# A helical minibinder against an Actinomycetota cupin

The starting design is a 92-residue helical binder lying across the β-strands of a cupin from Actinomycetota, or possibly one domain of that protein. The structures and effects described here are computed predictions, plausible but untested by experiment.

Target: MTAPDNPEIGPIGDRVLYEDEHVRIWEMILEPGQRSPLHHHENDYVVVVVEGDHVTVEPDEASEERSGDGYGSVVVEPGQSVFLHKGATEVAINSGVRRYRDIQVELLG

Starting binder: MKKKKKKEFESLVDEYFDVFKKKKIKLDKSPEELEKEANKITRENFPDEDIEIQAILAAAFIVFFILNPKYKGYENKIKRILLALYFIIKEN

A model of the two together, with the target as the first chain:
Amino acid sequence: MTAPDNPEIGPIGDRVLYEDEHVRIWEMILEPGQRSPLHHHENDYVVVVVEGDHVTVEPDEASEERSGDGYGSVVVEPGQSVFLHKGATEVAINSGVRRYRDIQVELLG
Amino acid sequence: MKKKKKKEFESLVDEYFDVFKKKKIKLDKSPEELEKEANKITRENFPDEDIEIQAILAAAFIVFFILNPKYKGYENKIKRILLALYFIIKEN
Repeated sequence: MTAPDNPEIGPIGDRVLYEDEHVRIWEMILEPGQRSPLHHHENDYVVVVVEGDHVTVEPDEASEERSGDGYGSVVVEPGQSVFLHKGATEVAINSGVRRYRDIQVELLG
Repeated sequence: MKKKKKKEFESLVDEYFDVFKKKKIKLDKSPEELEKEANKITRENFPDEDIEIQAILAAAFIVFFILNPKYKGYENKIKRILLALYFIIKEN
């Protein structure tokens, strides 16, 4: 669990499926139009798209720092695995018409 | 899930890692290059597997190549993680 004692920032996914000293693995499911909590990626991670078609990523508007490539609207495909650098604080939005489901593998070092 | 499917999945995972070992993928590739190779090799060699299984296998290899050079025995741990993820995703 990586949520801070001050829960202004939510978790990067819905639930942790597995964790050890080197990885933490999450699942996230967003129905069409649904927004994730505002969340911050403290670690490099791999996103595995299980279901979906289109996601919009909105960076936190209060932050002057933006990180990672891929902000904005993204066509997503099941079977797609993408490596992303840490640092983004963002909301993910299922802007498509299919259920979005991913697996996120955090690389804890 | 039946014992037969669990044993079949474990065999698939072993075959998957054997394919990558035979390809002799260099460990000095960037994570982005590894993701492209993992996705390509998975699609080419396991096209008939469920798409979510293909995605999980590809991601596991990306993670393996990032972590294995630093941590002895991580291949076996990745295989166990894949088995657990398979049951969680497919059974529930």

The binder's helix 2 follows the target strand containing Ser81, Val82 and Phe83. Helix 3 crosses the target's Gly79, Val46, Val105 and Leu107. Helix 4 covers its Leu17, Tyr18, Ile25 and Ile103, with polar contacts near Asp20. Each trial makes one mutation in the running best.

## Around the target's Ser81–Phe83 strand

In terms of binding the target, A55G is predicted to make the binder superior to the starting design. Ala55, in helix 3, rests on target Gly79 and hydrogen-bonds through its backbone to Ser81. Glycine keeps that bond and forms a backbone-to-backbone one with Gly79, probably because losing the methyl allows a closer approach. Binder Ile89 leaves target Ile103, but A55G is carried forward.

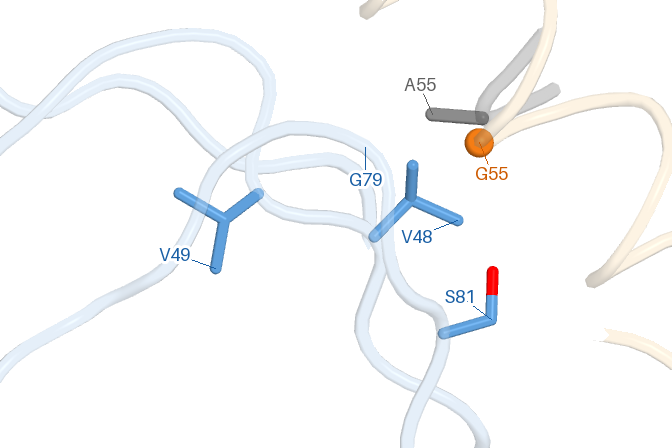
A55G near target Gly79 and Ser81, with the old side chain gray, the new one orange and target residues blue. Throughout, dashed lines are the polar contacts of just the one model drawn; the text counts only contacts that most of the models share.

With P31D, the predicted association deteriorates. Like the proline, this helix 2 aspartate touches target Phe83, and it adds a hydrogen bond to His85. However, binder Glu32 loses its own bond to His85, and Ala59 its backbone bond to target Ser81, so the new bond may be a poor trade.

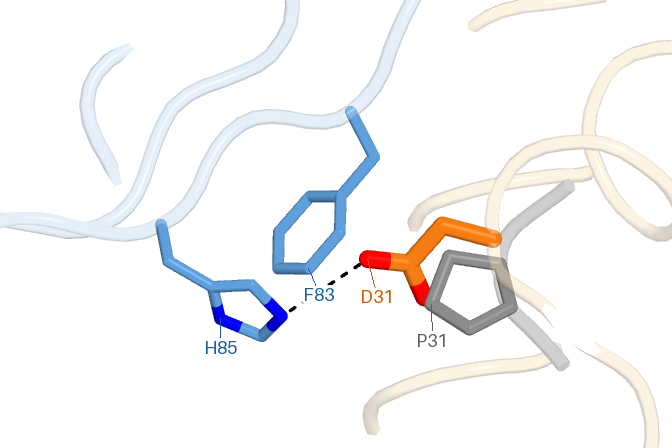
P31D beside target Phe83 and His85, with the old binder laid onto the new pose.

The E35K variant engages the target far less strongly than the running best, as modelled. Glu35, in helix 2, lies against target Val82 and hydrogen-bonds to the Phe83 backbone. Lysine yields no reliable placement of the binder. A likely factor is that its amine cannot accept a hydrogen bond from a backbone NH.

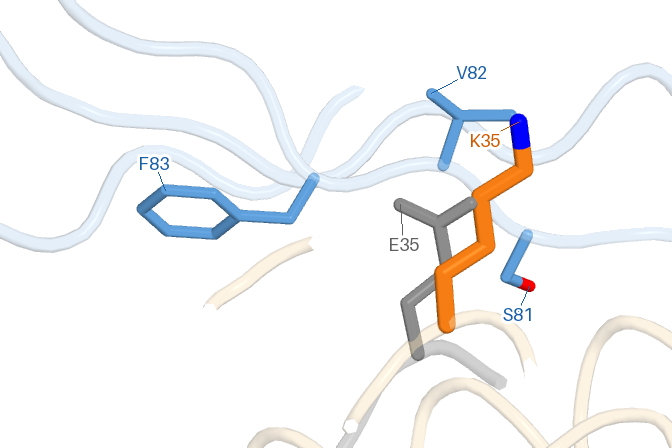
E35K laid onto the earlier design's pose, beside target Ser81, Val82 and Phe83.

It seems from the prediction that A59V is highly unfavorable to binding. Ala59, in helix 3, makes a backbone hydrogen bond to target Ser81. Valine instead presses on Val46 and Val48, while binder Val63 loses target Val105 and Leu107. The branched side chain probably props the helix away from the sheet.

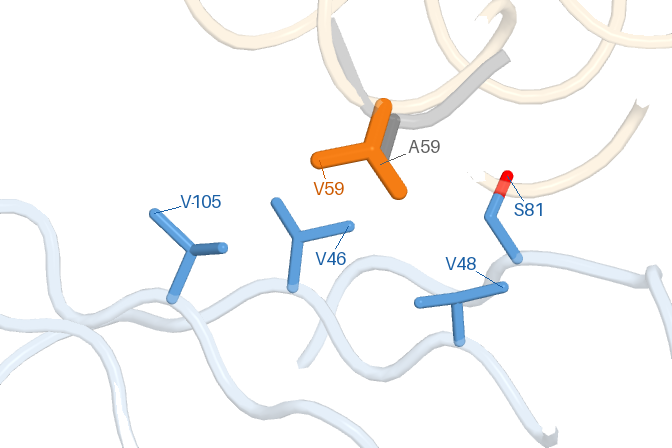
A59V among target Val46, Val48, Ser81 and Val105.

Next comes I62N; binding drops steeply, per model. Ile62, in helix 3, sits on target Val46, and with asparagine the binding mode becomes uncertain. Burying a polar amide against this hydrophobic patch would plausibly cost hydration without repaying it.

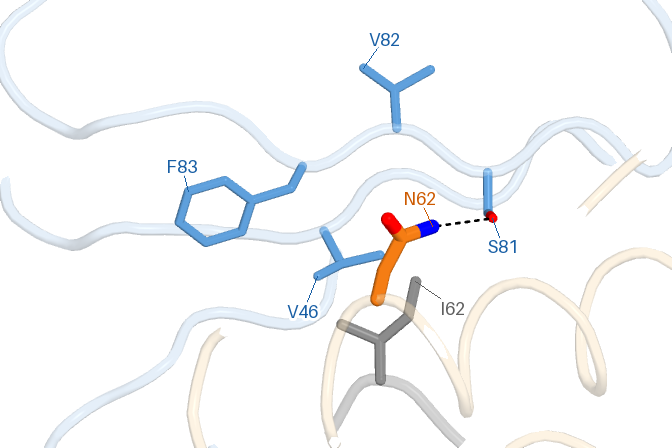
I62N near target Val46 and Phe83.

## The rim of the interface

Here is the binder carrying I51P, which is predicted to outperform the running best. Ile51 touches target Pro78 and Gly79; proline retains only Pro78, while binder Tyr74 settles against target Asp20. Proline often suits the first turn of a helix, so it may steady the start of helix 3. I51P is kept.

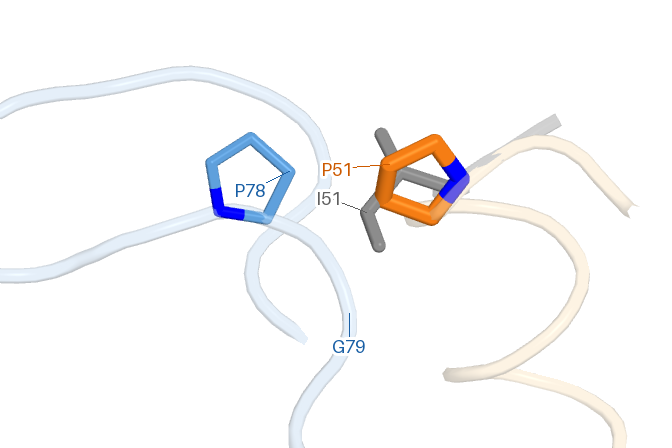
I51P beside target Pro78 and Gly79.

For target binding, E32A is expected to leave the binder on par with the running best. Alanine gives up this helix 2 glutamate's hydrogen bond to target His85, and binder Gly55 loses its bond to Ser81. The His85 bond therefore looks dispensable, but with no gain, Glu32 stays.

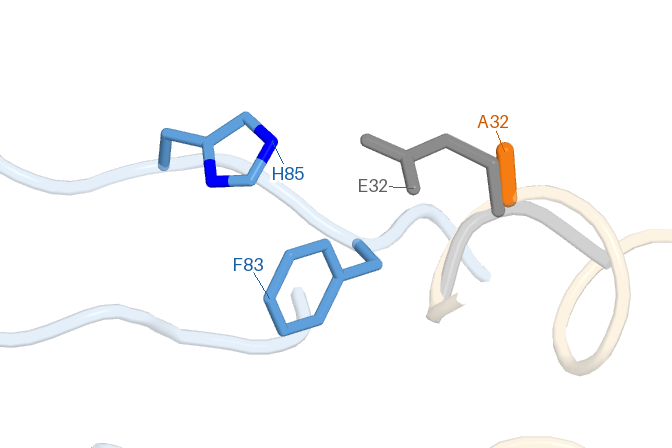
E32A near target Phe83 and His85.

With K77A, the computed association weakens. In the running best, Lys77 of helix 4 only grazes target Tyr18, Asp20 and Glu21. Alanine makes no lasting contact, and binder Tyr74 loses its hold on target Asp20 and His22. The positive charge may help keep this end of the helix by the acidic patch.

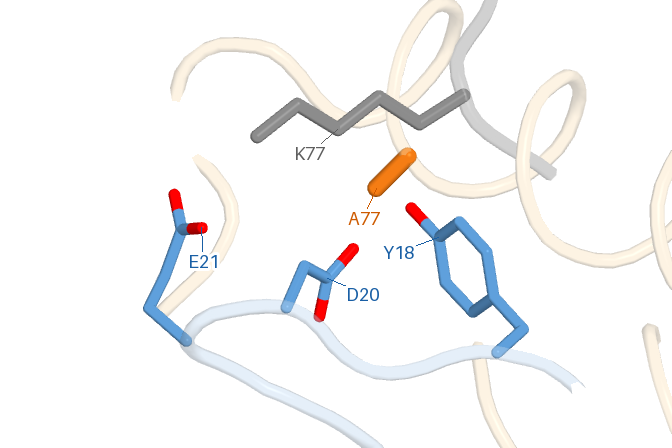
K77A opposite target Tyr18, Asp20 and Glu21.

## Binder positions 35 and 58

The E35Y variant is predicted to engage the target much less strongly than the running best. Tyrosine abandons target Val82 and the Phe83 backbone for Val46 and Ser81, hydrogen-bonding to the latter. Binder Asn39, Gly55 and Ala59 all lose their bonds to Ser81, suggesting that the ring disturbs the fit along the strand.

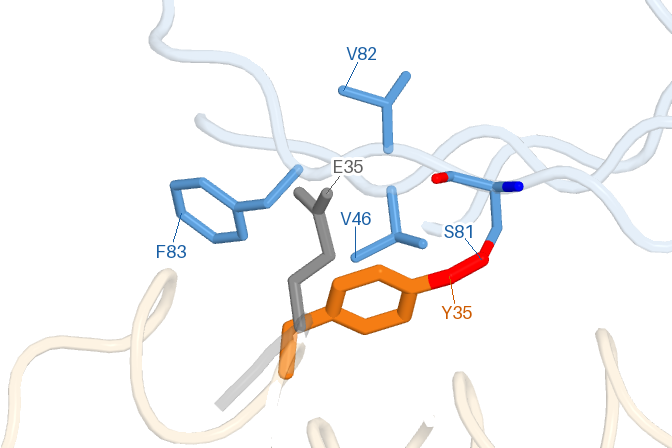
E35Y among target Val46, Ser81, Val82 and Phe83.

In the model, A58I appears favorable to binding. Ala58, in helix 3, hardly reaches target Ser81, whereas isoleucine packs against it, presumably filling spare room. Although binder Asn39 loses its bond to the Ser81 backbone, A58I joins the running best.

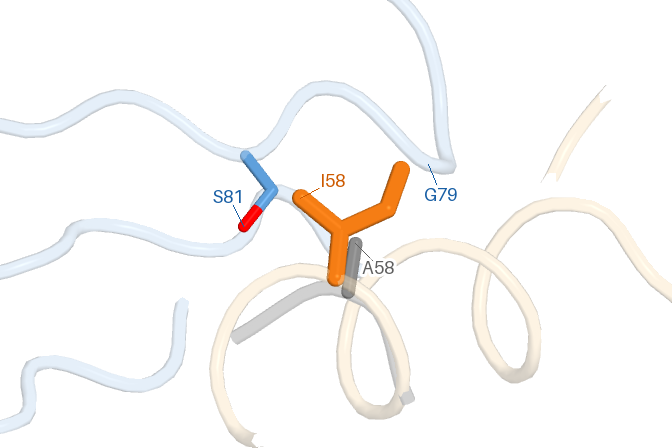
A58I beside target Gly79 and Ser81.

Try E35Q, and predicted binding drops. Glutamine preserves the contact with target Val82 and the bond to the Phe83 backbone, though binder Tyr74 packs less against target Asp20. Since this near look-alike falls short, and lysine and tyrosine fall far short, both the shape and the negative charge of glutamate probably matter.

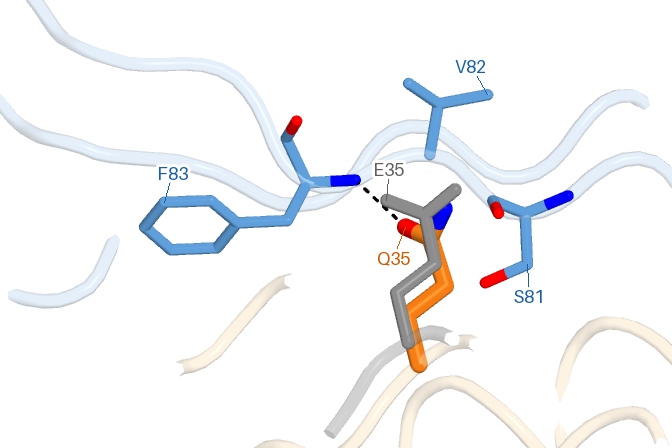
E35Q beside target Val82 and Phe83.

This time the binder carries I58T, which underperforms the running best in computed binding. Threonine still touches target Ser81, and binder Ile66 gains target Leu107. Like the original alanine, though, threonine offers less nonpolar bulk than isoleucine, which may be what this spot rewards.

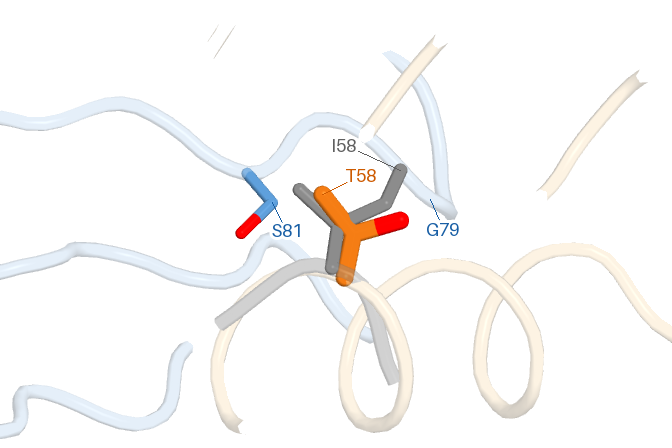
I58T beside target Gly79 and Ser81.

## Binder loop and helix surfaces

As far as predicted binding goes, D50E puts the binder level with the running best. Neither acid, in the loop before helix 3, holds a contact with the target, and the charge is unchanged. Asp50 stays.

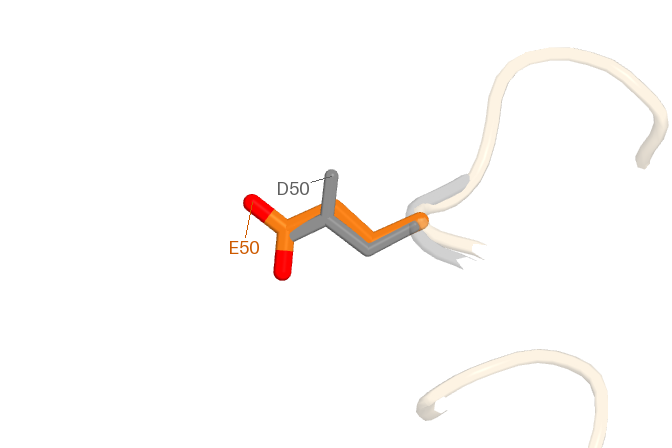
D50E, with no target residue close enough to draw.

With Y86F, the modelled association holds. Neither ring at this helix 4 position has a lasting target contact. Elsewhere, binder Leu85 trades target Ile103 for Ile25, Ile56 picks up Ile103, and Ala59 meets Val46, with no apparent net benefit. Tyr86 is retained.

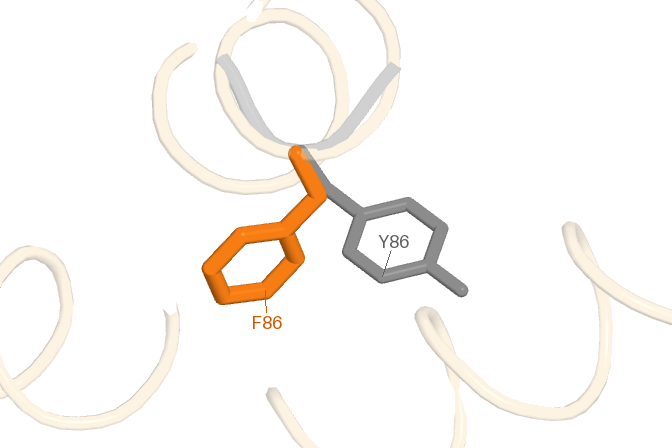
Y86F, with no target residue within drawing range.

The L67F variant is expected to engage the target about as strongly as the running best. Leu67, in helix 3, touches target His22; phenylalanine also reaches Leu107 and Gly109. But binder Val63 and Tyr71 lose their packing on those same residues, so the ring seems mainly to replace its neighbors' contacts. It is not adopted.

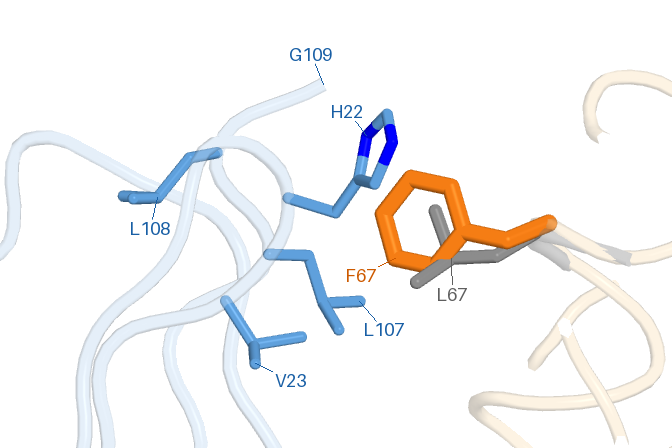
L67F near target His22, Leu107 and Gly109.

K70Q seems inconsequential for predicted binding. Neither side chain, at the end of helix 3, stays in contact with the target. Binder Ile66 picks up target Leu107 without evident benefit, and Lys70 remains.

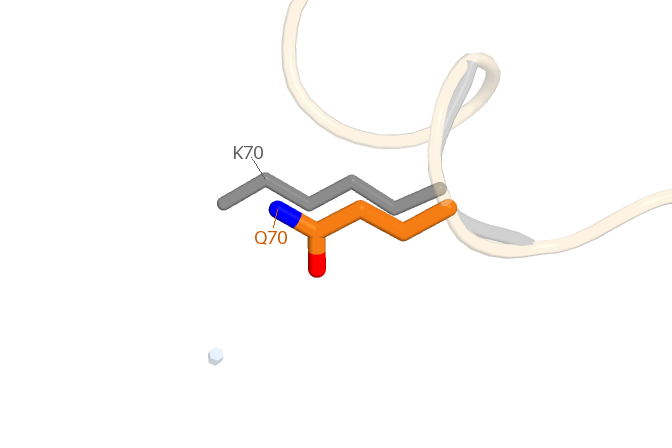
K70Q, with no target residue near enough to show.

On trying E44K, binding holds steady, per model. This helix 2 position has no persistent target contact with either residue, which probably explains why reversing its charge is tolerated. Glu44 is left in place.

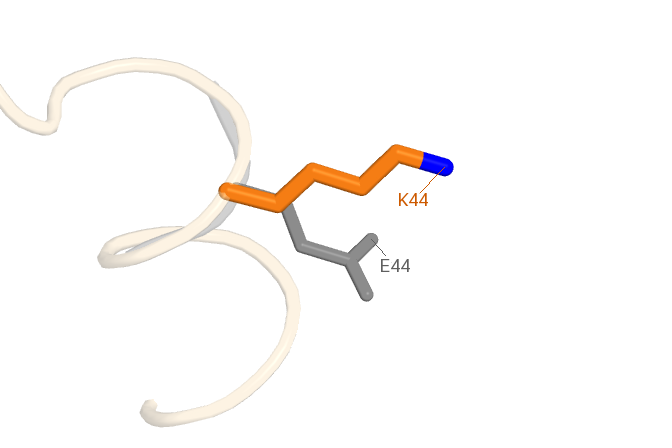
E44K, with no target residue close enough to draw.

Here the binder carries P31F, which is computed to bind less well than the running best. Phenylalanine touches target Phe83, as proline does, while binder Leu85 shifts from target Ile103 to Ile25 and Tyr74 packs less against Asp20. The local contacts don't explain the loss. With aspartate also worse, proline's rigidity early in helix 2 may be what counts.

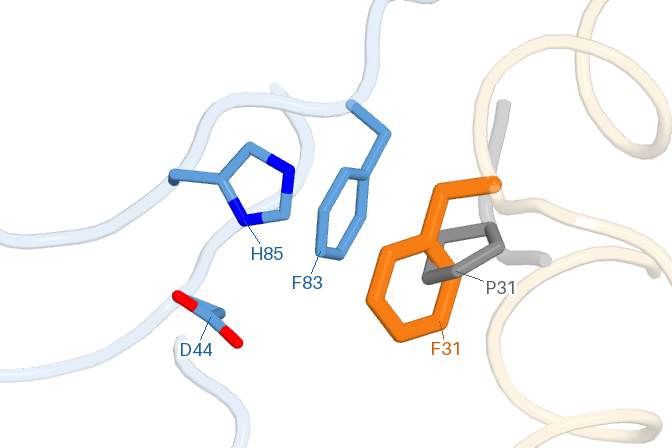
P31F near target Asp44, Phe83 and His85.

## The whole interface

The best design combines A55G, I51P and A58I, all in helix 3. It is predicted to bind far better than the start, and its interface is modelled with confidence.

Final binder: MKKKKKKEFESLVDEYFDVFKKKKIKLDKSPEELEKEANKITRENFPDEDPEIQGILIAAFIVFFILNPKYKGYENKIKRILLALYFIIKEN

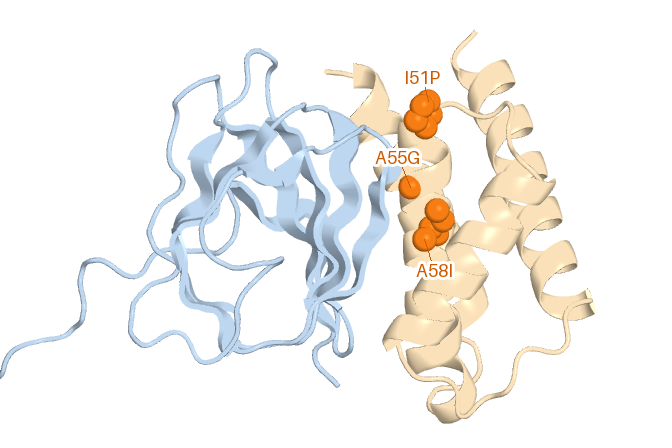
The final complex, with the target pale blue, the binder pale orange and side chains that differ from the start as orange spheres.

The predictions favor a close fit of helix 3 against the target's Gly79 and Ser81. That means glycine at binder position 55 and a small residue at 59, both offering backbone hydrogen bonds, with nonpolar isoleucine at 58 and proline at 51. Binder Ile62 supplies hydrophobic cover for target Val46.

On one flank, the model prefers binder Glu35 against the target's Phe83 backbone and Pro31 against its ring. On the other, it prefers Lys77, which in the final complex forms a salt bridge with target Asp20 alongside binder Tyr74. The binder's Ile81, Leu85 and Ile88 cover target Tyr18, Ile103 and Leu17, though no trial tests them.

The predictions argue against branching at binder position 59, a polar residue at 62, replacing Glu35 or Pro31, and trimming Lys77. The substitutions tried at 32, 44, 50, 67, 70 and 86 make little difference. Added contacts alone are a poor guide here, because a side chain that gains them can cost its neighbors theirs.